# Reshaping a nanobody against a bacterial DUF1349 domain-containing protein

Target, a bacterial DUF1349 domain-containing protein: MNNKPPIVQNTFAKGPEGWCAYDYHASLIGPTRNIFILTTWQSEGGPQNAGYVWADNARWSADTPEQPLSILPLLFYLSWANQDPIDLRDAQVSVYLRGDDLRLDAARCLFWVHGAGGRWHLASQPLPISDGAWSADPLRFTLANDEALWHHSWPRDDQHPSSLNDILTRTISYGFSFVGFSSEVTGRLSMSQFEIESAAP

Starting nanobody, numbered sequentially along the chain: QVQLQESGGGLVQAGGSLRLSCAASGFTVSNYFIGWYRQAPGKEREFVAWITTRGRTDYADSVKGRFTISRDNAKNTVYLQMNSLKPEDTAVYYCARIDFRGPWSRIYWGQGTQVTVSS

Predicted starting complex, target first:
Amino acid sequence: MNNKPPIVQNTFAKGPEGWCAYDYHASLIGPTRNIFILTTWQSEGGPQNAGYVWADNARWSADTPEQPLSILPLLFYLSWANQDPIDLRDAQVSVYLRGDDLRLDAARCLFWVHGAGGRWHLASQPLPISDGAWSADPLRFTLANDEALWHHSWPRDDQHPSSLNDILTRTISYGFSFVGFSSEVTGRLSMSQFEIESAAP
Amino acid sequence: QVQLQESGGGLVQAGGSLRLSCAASGFTVSNYFIGWYRQAPGKEREFVAWITTRGRTDYADSVKGRFTISRDNAKNTVYLQMNSLKPEDTAVYYCARIDFRGPWSRIYWGQGTQVTVSS
Repeated sequence: MNNKPPIVQNTFAKGPEGWCAYDYHASLIGPTRNIFILTTWQSEGGPQNAGYVWADNARWSADTPEQPLSILPLLFYLSWANQDPIDLRDAQVSVYLRGDDLRLDAARCLFWVHGAGGRWHLASQPLPISDGAWSADPLRFTLANDEALWHHSWPRDDQHPSSLNDILTRTISYGFSFVGFSSEVTGRLSMSQFEIESAAP
Repeated sequence: QVQLQESGGGLVQAGGSLRLSCAASGFTVSNYFIGWYRQAPGKEREFVAWITTRGRTDYADSVKGRFTISRDNAKNTVYLQMNSLKPEDTAVYYCARIDFRGPWSRIYWGQGTQVTVSS
């Protein structure tokens, strides 16, 4: 039985809490080479009338010139909140995801974690996105420390990537991705009540 | 160009101490995460310690309390103080610069320095 408080909690009660979309194209031409575009915050209208955030295709593009190409519509860096890397091995994520006119075609929405030497996407757990309305219950999934359940997406071709265990043990960033798209991904992705709970004892 | 030069490795008896140095050139060490990794014969390279841009440190469980990472910004150098050494600490130790750029990272490795702990 898990009675622990969450180790990450984004209620969106007072703002977007640092969540951004990644615009790779703007990152190539911008002064910093990494353009993170803050999500739009709504103080109400989420599940149970909670706050929520959203991004749309005006804000995102593919994440690298190397393959595979990913769209990163929502992400967060712990350093943006002055937080040290955290241990996410076997942690439980809870979140509401909603799409409005969201056209994924063949793409799937995956959670990912990022740290020194790698980014791993939880390929075994494609996330359903509620269409045009919030679901009654949040999505829940486990960041199982088992490489067979994940796909390493970067670095791809020139390095010995850090193991999933190393990345999960010292995670610096996480978020959602669209992968496997055959055309543009258009529309809006909304998120509310994001939580991460440590592994049950 | 980015260069990391490790030094200070050698042979030491169990229970002894050793201090590794990583002299950096081509960049400022305080602007990046700098880490130490090690690779024992027949094993995968594993994390040992790192120091963040803000000066916070983290360690692998197997070395916590025995190893200390530190940074000297004036010398552009990072150190690993290794105390209470065990034969299990025998490995090639690598200094690493970790470059977090957008949703990806790149690790720049030094050449490595051998540490051998005899029983």

All structures and binding effects described here were predicted by computation, not measured.

## Round 1

Three swaps went into the nanobody's CDR3: glycine 102 to isoleucine, proline 103 to leucine and tryptophan 104 to tyrosine. The glycine backbone had hydrogen-bonded to target Asn34 and Tyr77, the proline lay against target Tyr22 and Leu72, and the tryptophan against target Trp154.

The variant ranked worse than the starting design, which remained the template. It could not be placed reliably, so the cause stayed unclear.

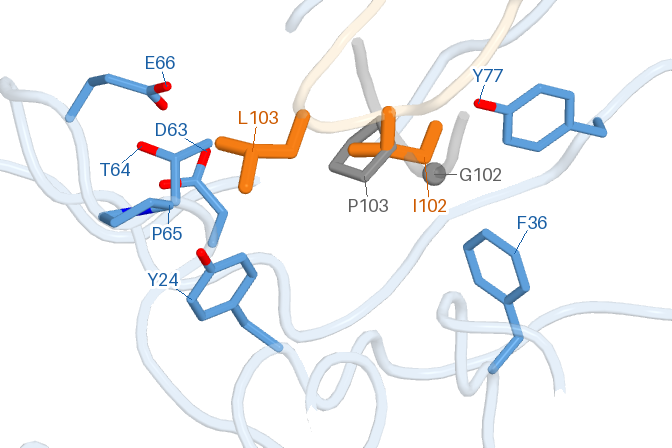
Proline 103 to leucine and glycine 102 to isoleucine overlaid on the earlier pose, with old side chains gray, new ones orange and target residues, including Phe36 and Tyr77, blue. These views use one predicted model apiece and draw its polar contacts as dashes; only those that persist from model to model count as bonds in the text.

## Round 2

Proline 103 to isoleucine was tried alone. Besides touching target Tyr22 and Leu72, the proline had made a backbone hydrogen bond to target Arg119.

Predicted binding was far stronger, and this became the template. Ile103 kept the same partners, while binder Phe33 gained contact with target Pro85 and binder Arg54 formed a salt bridge with target Asp84. The branched side chain may have fitted better, though the local contacts did not explain so large a gain.

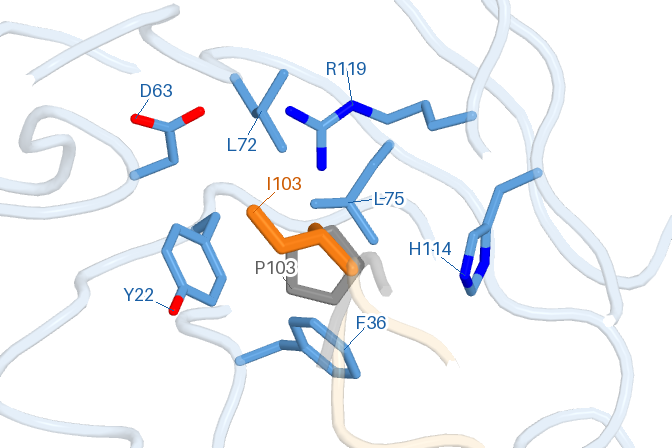
Proline 103 to isoleucine beside target Tyr22, Leu72 and Arg119.

## Round 3

Glycine 102 to phenylalanine replaced a residue that now only grazed target Asn34, Phe36, Tyr77 and His114.

It scored far below the template. Phe102 made a backbone hydrogen bond to target Tyr77, but salt bridges to target Asp84 and Arg170 disappeared. Accommodating the ring may have shifted the nanobody.

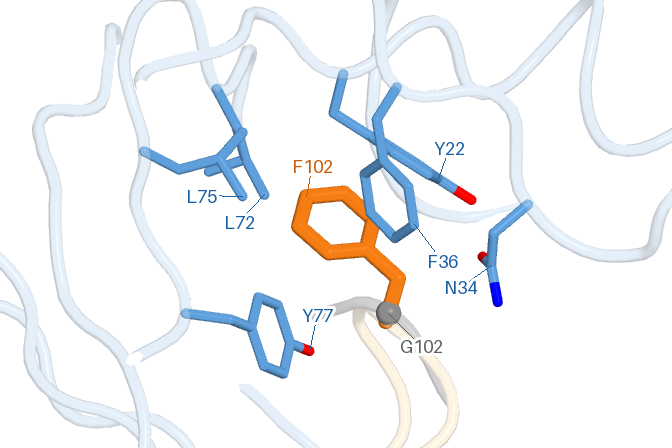
Glycine 102 to phenylalanine near target Asn34, Phe36 and Tyr77.

## Round 4

CDR2 received tryptophan 50 to tyrosine and aspartate 58 to tyrosine. The tryptophan had rested on target Pro85 and Arg170, and the aspartate was salt-bridged to that arginine.

Predicted affinity was much lower, and no dependable pose emerged. Either the smaller ring or the missing charge could have been responsible.

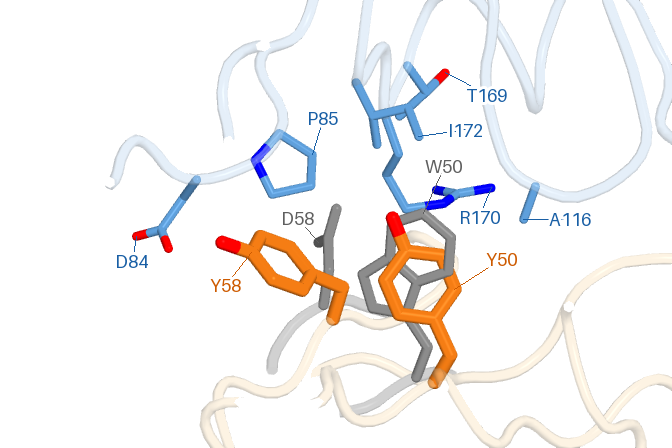
Tryptophan 50 to tyrosine and aspartate 58 to tyrosine by target Pro85 and Arg170.

## Round 5

Arginine 101 to lysine was paired with isoleucine 107 to asparagine. The arginine had brushed target Arg33, Asn34 and Tyr77, and the isoleucine target Ala116 and Gly117.

The pair ranked far worse. Its placement was uncertain, and such light original contacts offered little explanation.

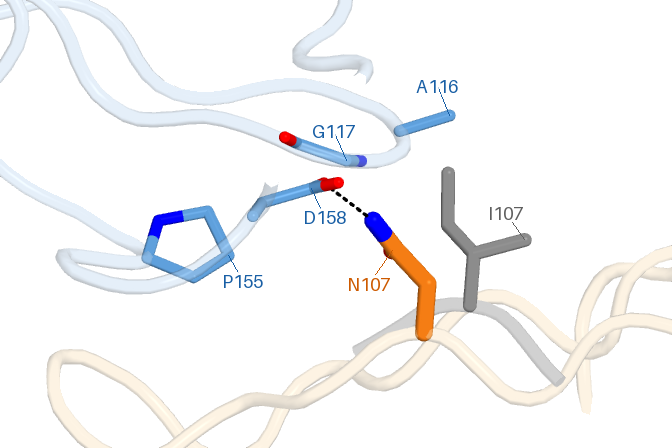
Isoleucine 107 to asparagine near target Ala116 and Gly117.

## Round 6

This round combined tyrosine 59 to proline, arginine 101 to phenylalanine and tryptophan 104 to tyrosine. The CDR2 tyrosine had skimmed target Arg170 and the arginine target Arg33, Asn34 and Tyr77, while the tryptophan pressed against target Thr64, Trp154 and Arg156.

The variant scored above the template and replaced it. Phe101 settled against target Thr32 and Asn34, Tyr104 retained target Trp154, and Pro59 made no lasting contact. The new packing, with added CDR2 hydrogen bonds to target Asn82 and Asp84, perhaps outweighed lost salt bridges to target Asp84 and Arg170. No single swap could be credited.

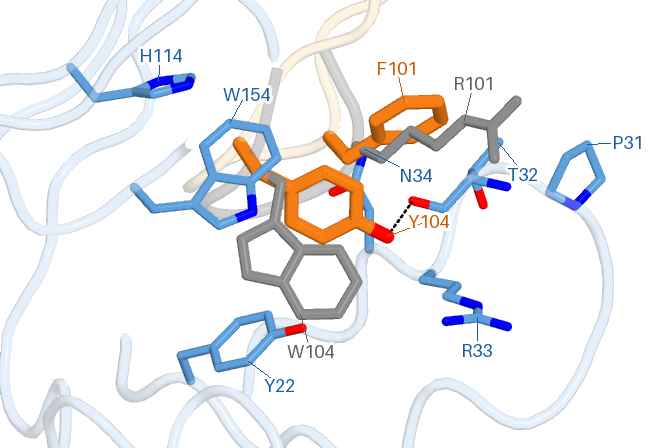
Tryptophan 104 to tyrosine and arginine 101 to phenylalanine with target Thr32, Asn34 and Trp154.

## Round 7

The swaps were phenylalanine 101 to serine, isoleucine 103 to leucine and tyrosine 104 to phenylalanine. On the target, the phenylalanine had touched Thr32 and Asn34, the isoleucine Tyr22, Leu72 and Trp112, and the tyrosine Trp154.

Together they were predicted to destabilize the complex greatly. Ser101 found no steady partner, Leu103 lost target Trp112, and backbone hydrogen bonds from binder positions 103 and 104 vanished, suggesting a loosened loop.

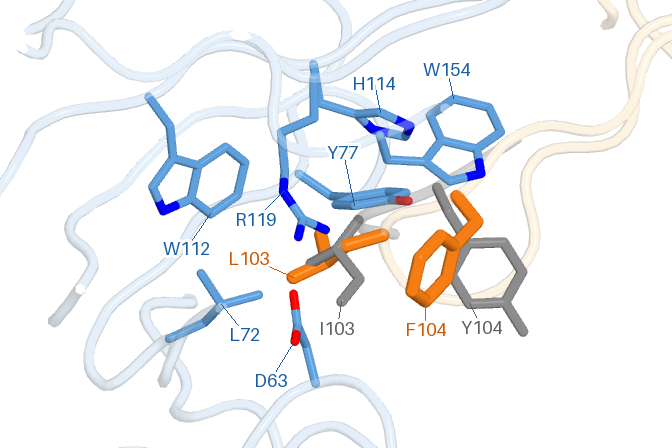
Isoleucine 103 to leucine and tyrosine 104 to phenylalanine near target Trp112, Arg119 and Trp154.

## Round 8

Isoleucine 103 to tyrosine came with serine 105 to leucine. The isoleucine had sat among target Tyr22, Leu72 and Trp112, while the serine hydrogen-bonded to target His114, Gly115 and Gly117.

Predicted binding was far weaker, with no trustworthy pose. Both replacements added bulk and leucine removed a hydroxyl, so crowding and lost hydrogen bonds were both plausible.

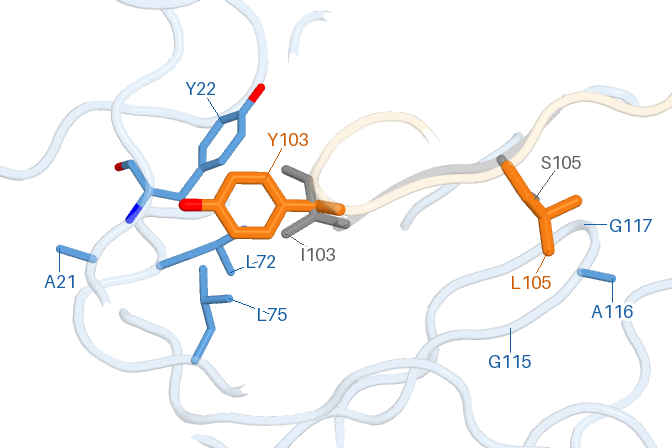
Isoleucine 103 to tyrosine and serine 105 to leucine overlaid on the earlier pose, near target Tyr22, Leu72 and Gly117.

## Round 9

Glycine 102 to histidine altered a residue whose backbone now bonded to target His114 and Ser173.

The design ranked far worse and could not be positioned with confidence. Taken with the phenylalanine result, this suggested too little room for an aromatic side chain.

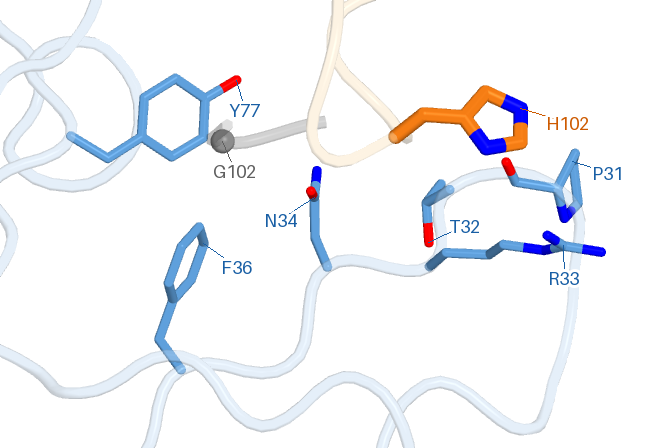
Glycine 102 to histidine overlaid on the earlier pose, near target Asn34, Phe36 and Tyr77.

## Round 10

Glycine 102 to proline accompanied tyrosine 104 to tryptophan. The glycine had held target His114 and Ser173 through its backbone, and the tyrosine leaned on target Trp154.

Predicted affinity was higher, and both swaps entered the template. Pro102 preserved the backbone bonds and nestled against target Leu75, Tyr77 and Trp80, while the restored Trp104 reached target Ile29 as well as Trp154. Proline's compact ring probably added nonpolar contact and stiffened the loop, although its contribution was not isolated.

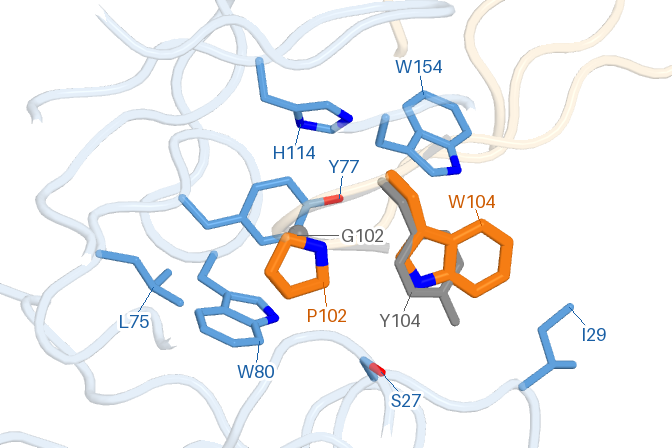
Glycine 102 to proline and tyrosine 104 to tryptophan with target Ile29, Leu75, Trp80 and Trp154.

## Round 11

Next came arginine 54 to tyrosine and phenylalanine 101 to leucine. The arginine had lain along target Asn82, Gln83 and Asp84, supplying hydrogen bonds and a salt bridge, and the phenylalanine now touched target Ile29 and Arg33.

The result scored far below the template and gave no reliable pose. Removing the positive charge opposite target Asp84 may have contributed.

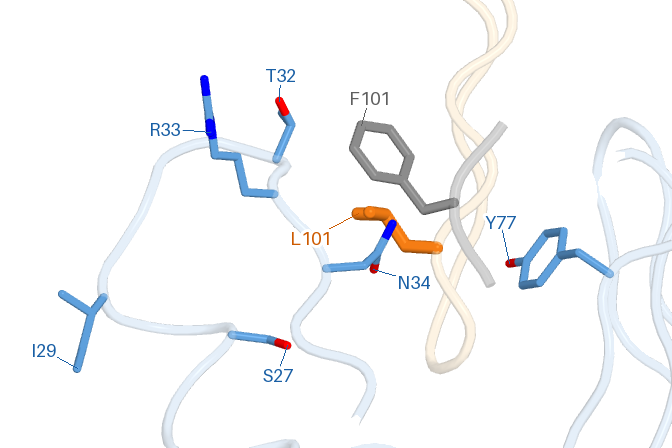
Phenylalanine 101 to leucine beside target Ile29 and Arg33.

## Round 12

Phenylalanine 33 to tyrosine and isoleucine 34 to threonine, both in CDR1, joined isoleucine 103 to proline. Binder Phe33 had touched target Pro85, binder Ile34 had no steady partner, and binder Ile103 contacted target Tyr22, Asp63, Leu72, Trp112 and Arg119.

This combination ranked worse. Tyr33 still met target Pro85, but Pro103 traded target Asp63 and Trp112 for Leu75 and His114, and binder Thr52 let go of target Asp84. Threonine at the usually buried binder position 34 might also have disturbed the fold.

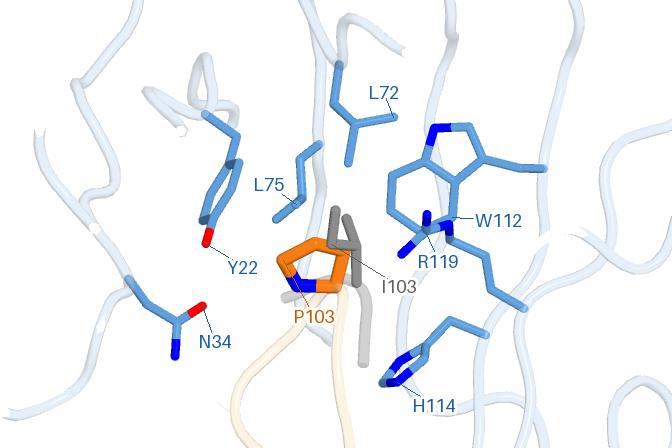
Isoleucine 103 to proline among target Tyr22, Leu72 and Trp112.

## Round 13

Isoleucine 103 to phenylalanine was the sole swap, in the site lined by target Tyr22, Asp63, Leu72, Trp112 and Arg119.

Predicted binding was much weaker. Phe103 lost target Asp63 and Trp112, suggesting that a flat ring could not sit where the branched chain had.

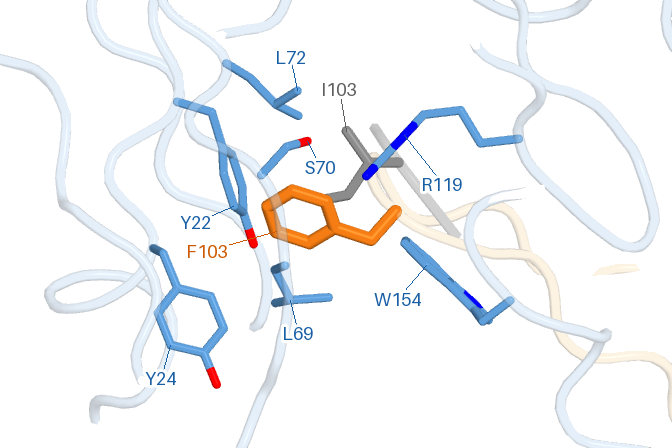
Isoleucine 103 to phenylalanine near target Tyr22, Leu72 and Arg119.

## Round 14

Phenylalanine 101 to arginine, proline 102 to glycine and isoleucine 103 to proline restored the original CDR3. The outgoing residues had covered target surface including Ile29, Leu75, Trp80 and Asp63.

The reversion ranked far worse. Arg101 and Gly102 made only glancing contacts, though Pro103 kept most of the isoleucine's partners. Lost packing was the likely cause, and binder Pro59 did not compensate.

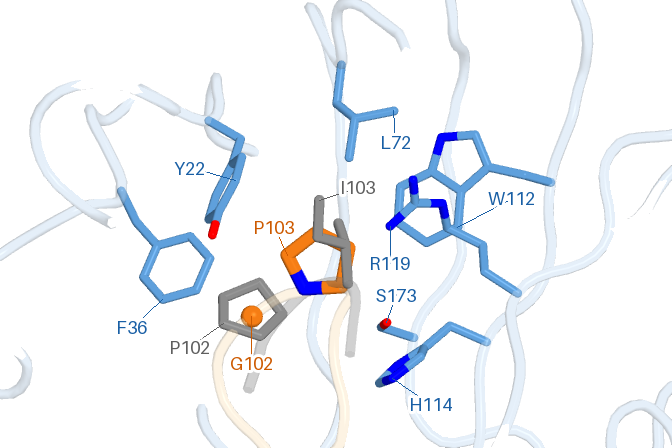
Isoleucine 103 to proline and proline 102 to glycine with target Tyr22, His114 and Ser173.

## Round 15

Phenylalanine 33 to tyrosine, phenylalanine 100 to asparagine and phenylalanine 101 to leucine were combined. On the target, the first ring had touched Pro85, the second Tyr77, Gly115, Ala116 and Ile172, and the third Ile29 and Arg33.

Predicted affinity was far lower. Tyr33 kept its contact. Asn100 added a hydrogen bond to target Tyr77 but lost Gly115 and Ala116, and Leu101 scarcely reached the target. The polar bond apparently could not replace aromatic packing.

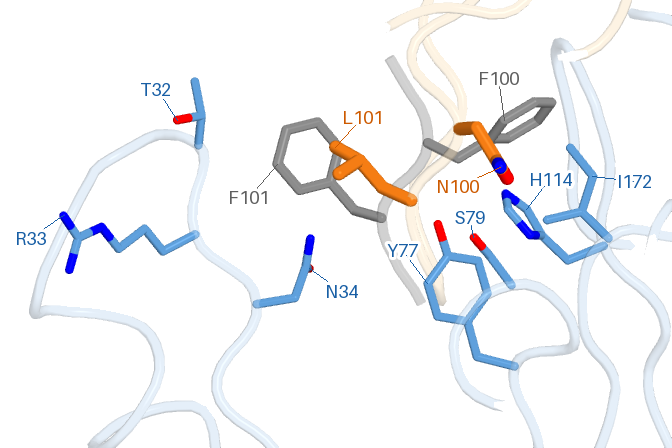
Phenylalanine 100 to asparagine and phenylalanine 101 to leucine near target Arg33, Tyr77 and Ile172.

## Round 16

Arginine 56 to tyrosine changed a CDR2 residue that lay against target Asp84 and hydrogen-bonded to the backbone of target Pro85.

The swap was predicted to destabilize the complex severely. No pose was convincing, but the acidic neighbor probably favored a flexible, positive side chain.

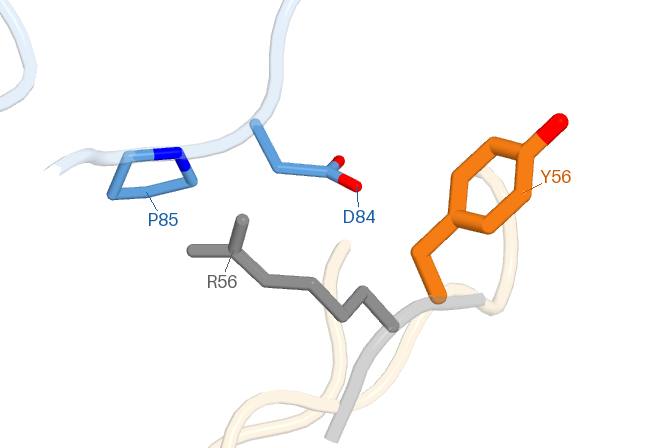
Arginine 56 to tyrosine beside target Asp84 and Pro85.

## Round 17

Arginine 54 to lysine, isoleucine 103 to leucine and tryptophan 104 to glycine came together. The old residues had engaged, respectively, target Asn82 through Asp84, the site around target Leu72, and target Ile29 and Trp154.

The variant scored far below the template. Lys54 kept only a hydrogen bond to the backbone of target Asn82, Leu103 lost target Asp63 and Arg119, and Gly104 retained just its backbone bond to target His114. Any of these losses could have mattered.

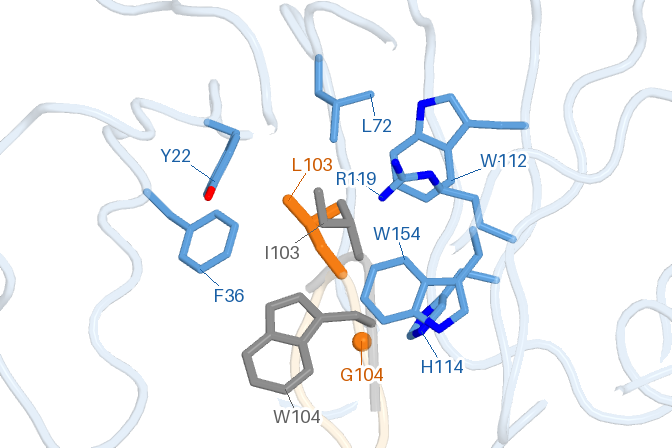
Isoleucine 103 to leucine and tryptophan 104 to glycine with target Leu72, Arg119 and Trp154.

## Round 18

Arginine 54 to glutamine and phenylalanine 101 to leucine replaced a salt-bridge partner of target Asp84 and the ring against target Ile29 and Arg33.

Predicted binding was far weaker, and the pose was unresolved. As in round 11, the effects of losing the charge and the ring could not be separated.

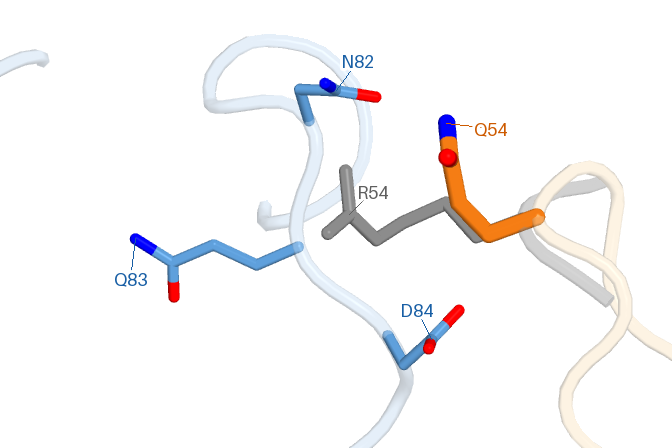
Arginine 54 to glutamine overlaid on the earlier pose, beside target Asn82, Gln83 and Asp84.

## The best design and what the predictions favored

The round 10 template was the best overall and ranked far better than the start. It carried tyrosine 59 to proline, arginine 101 to phenylalanine, glycine 102 to proline and proline 103 to isoleucine, and its interface was modelled with confidence.

Final nanobody: QVQLQESGGGLVQAGGSLRLSCAASGFTVSNYFIGWYRQAPGKEREFVAWITTRGRTDPADSVKGRFTISRDNAKNTVYLQMNSLKPEDTAVYYCARIDFFPIWSRIYWGQGTQVTVSS

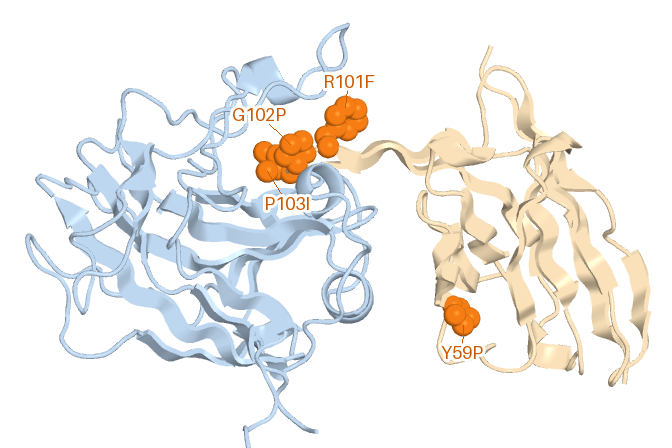
The whole final complex, with the target pale blue, the binder pale orange and side chains that differ from the start as orange spheres.

The predictions favored a hydrophobic CDR3 secured by backbone hydrogen bonds to target Tyr77, His114, Arg119 and Ser173. The clearest preference was isoleucine at binder position 103, against target Tyr22, Leu72 and Trp112, where it outranked proline and phenylalanine in single swaps. Combined swaps supported aromatic rings at binder positions 100, 101 and 104, a compact proline at 102 and a small, polar serine at 105.

In CDR2, the models favored Trp50 against target Pro85 and Arg170, with binder Thr52, Arg54 and Arg56 offering hydrogen bonds and positive charge around target Asp84. They disfavored aromatic side chains at binder positions 56, 102 and 103, and every combination that removed binder Arg54 or Phe101.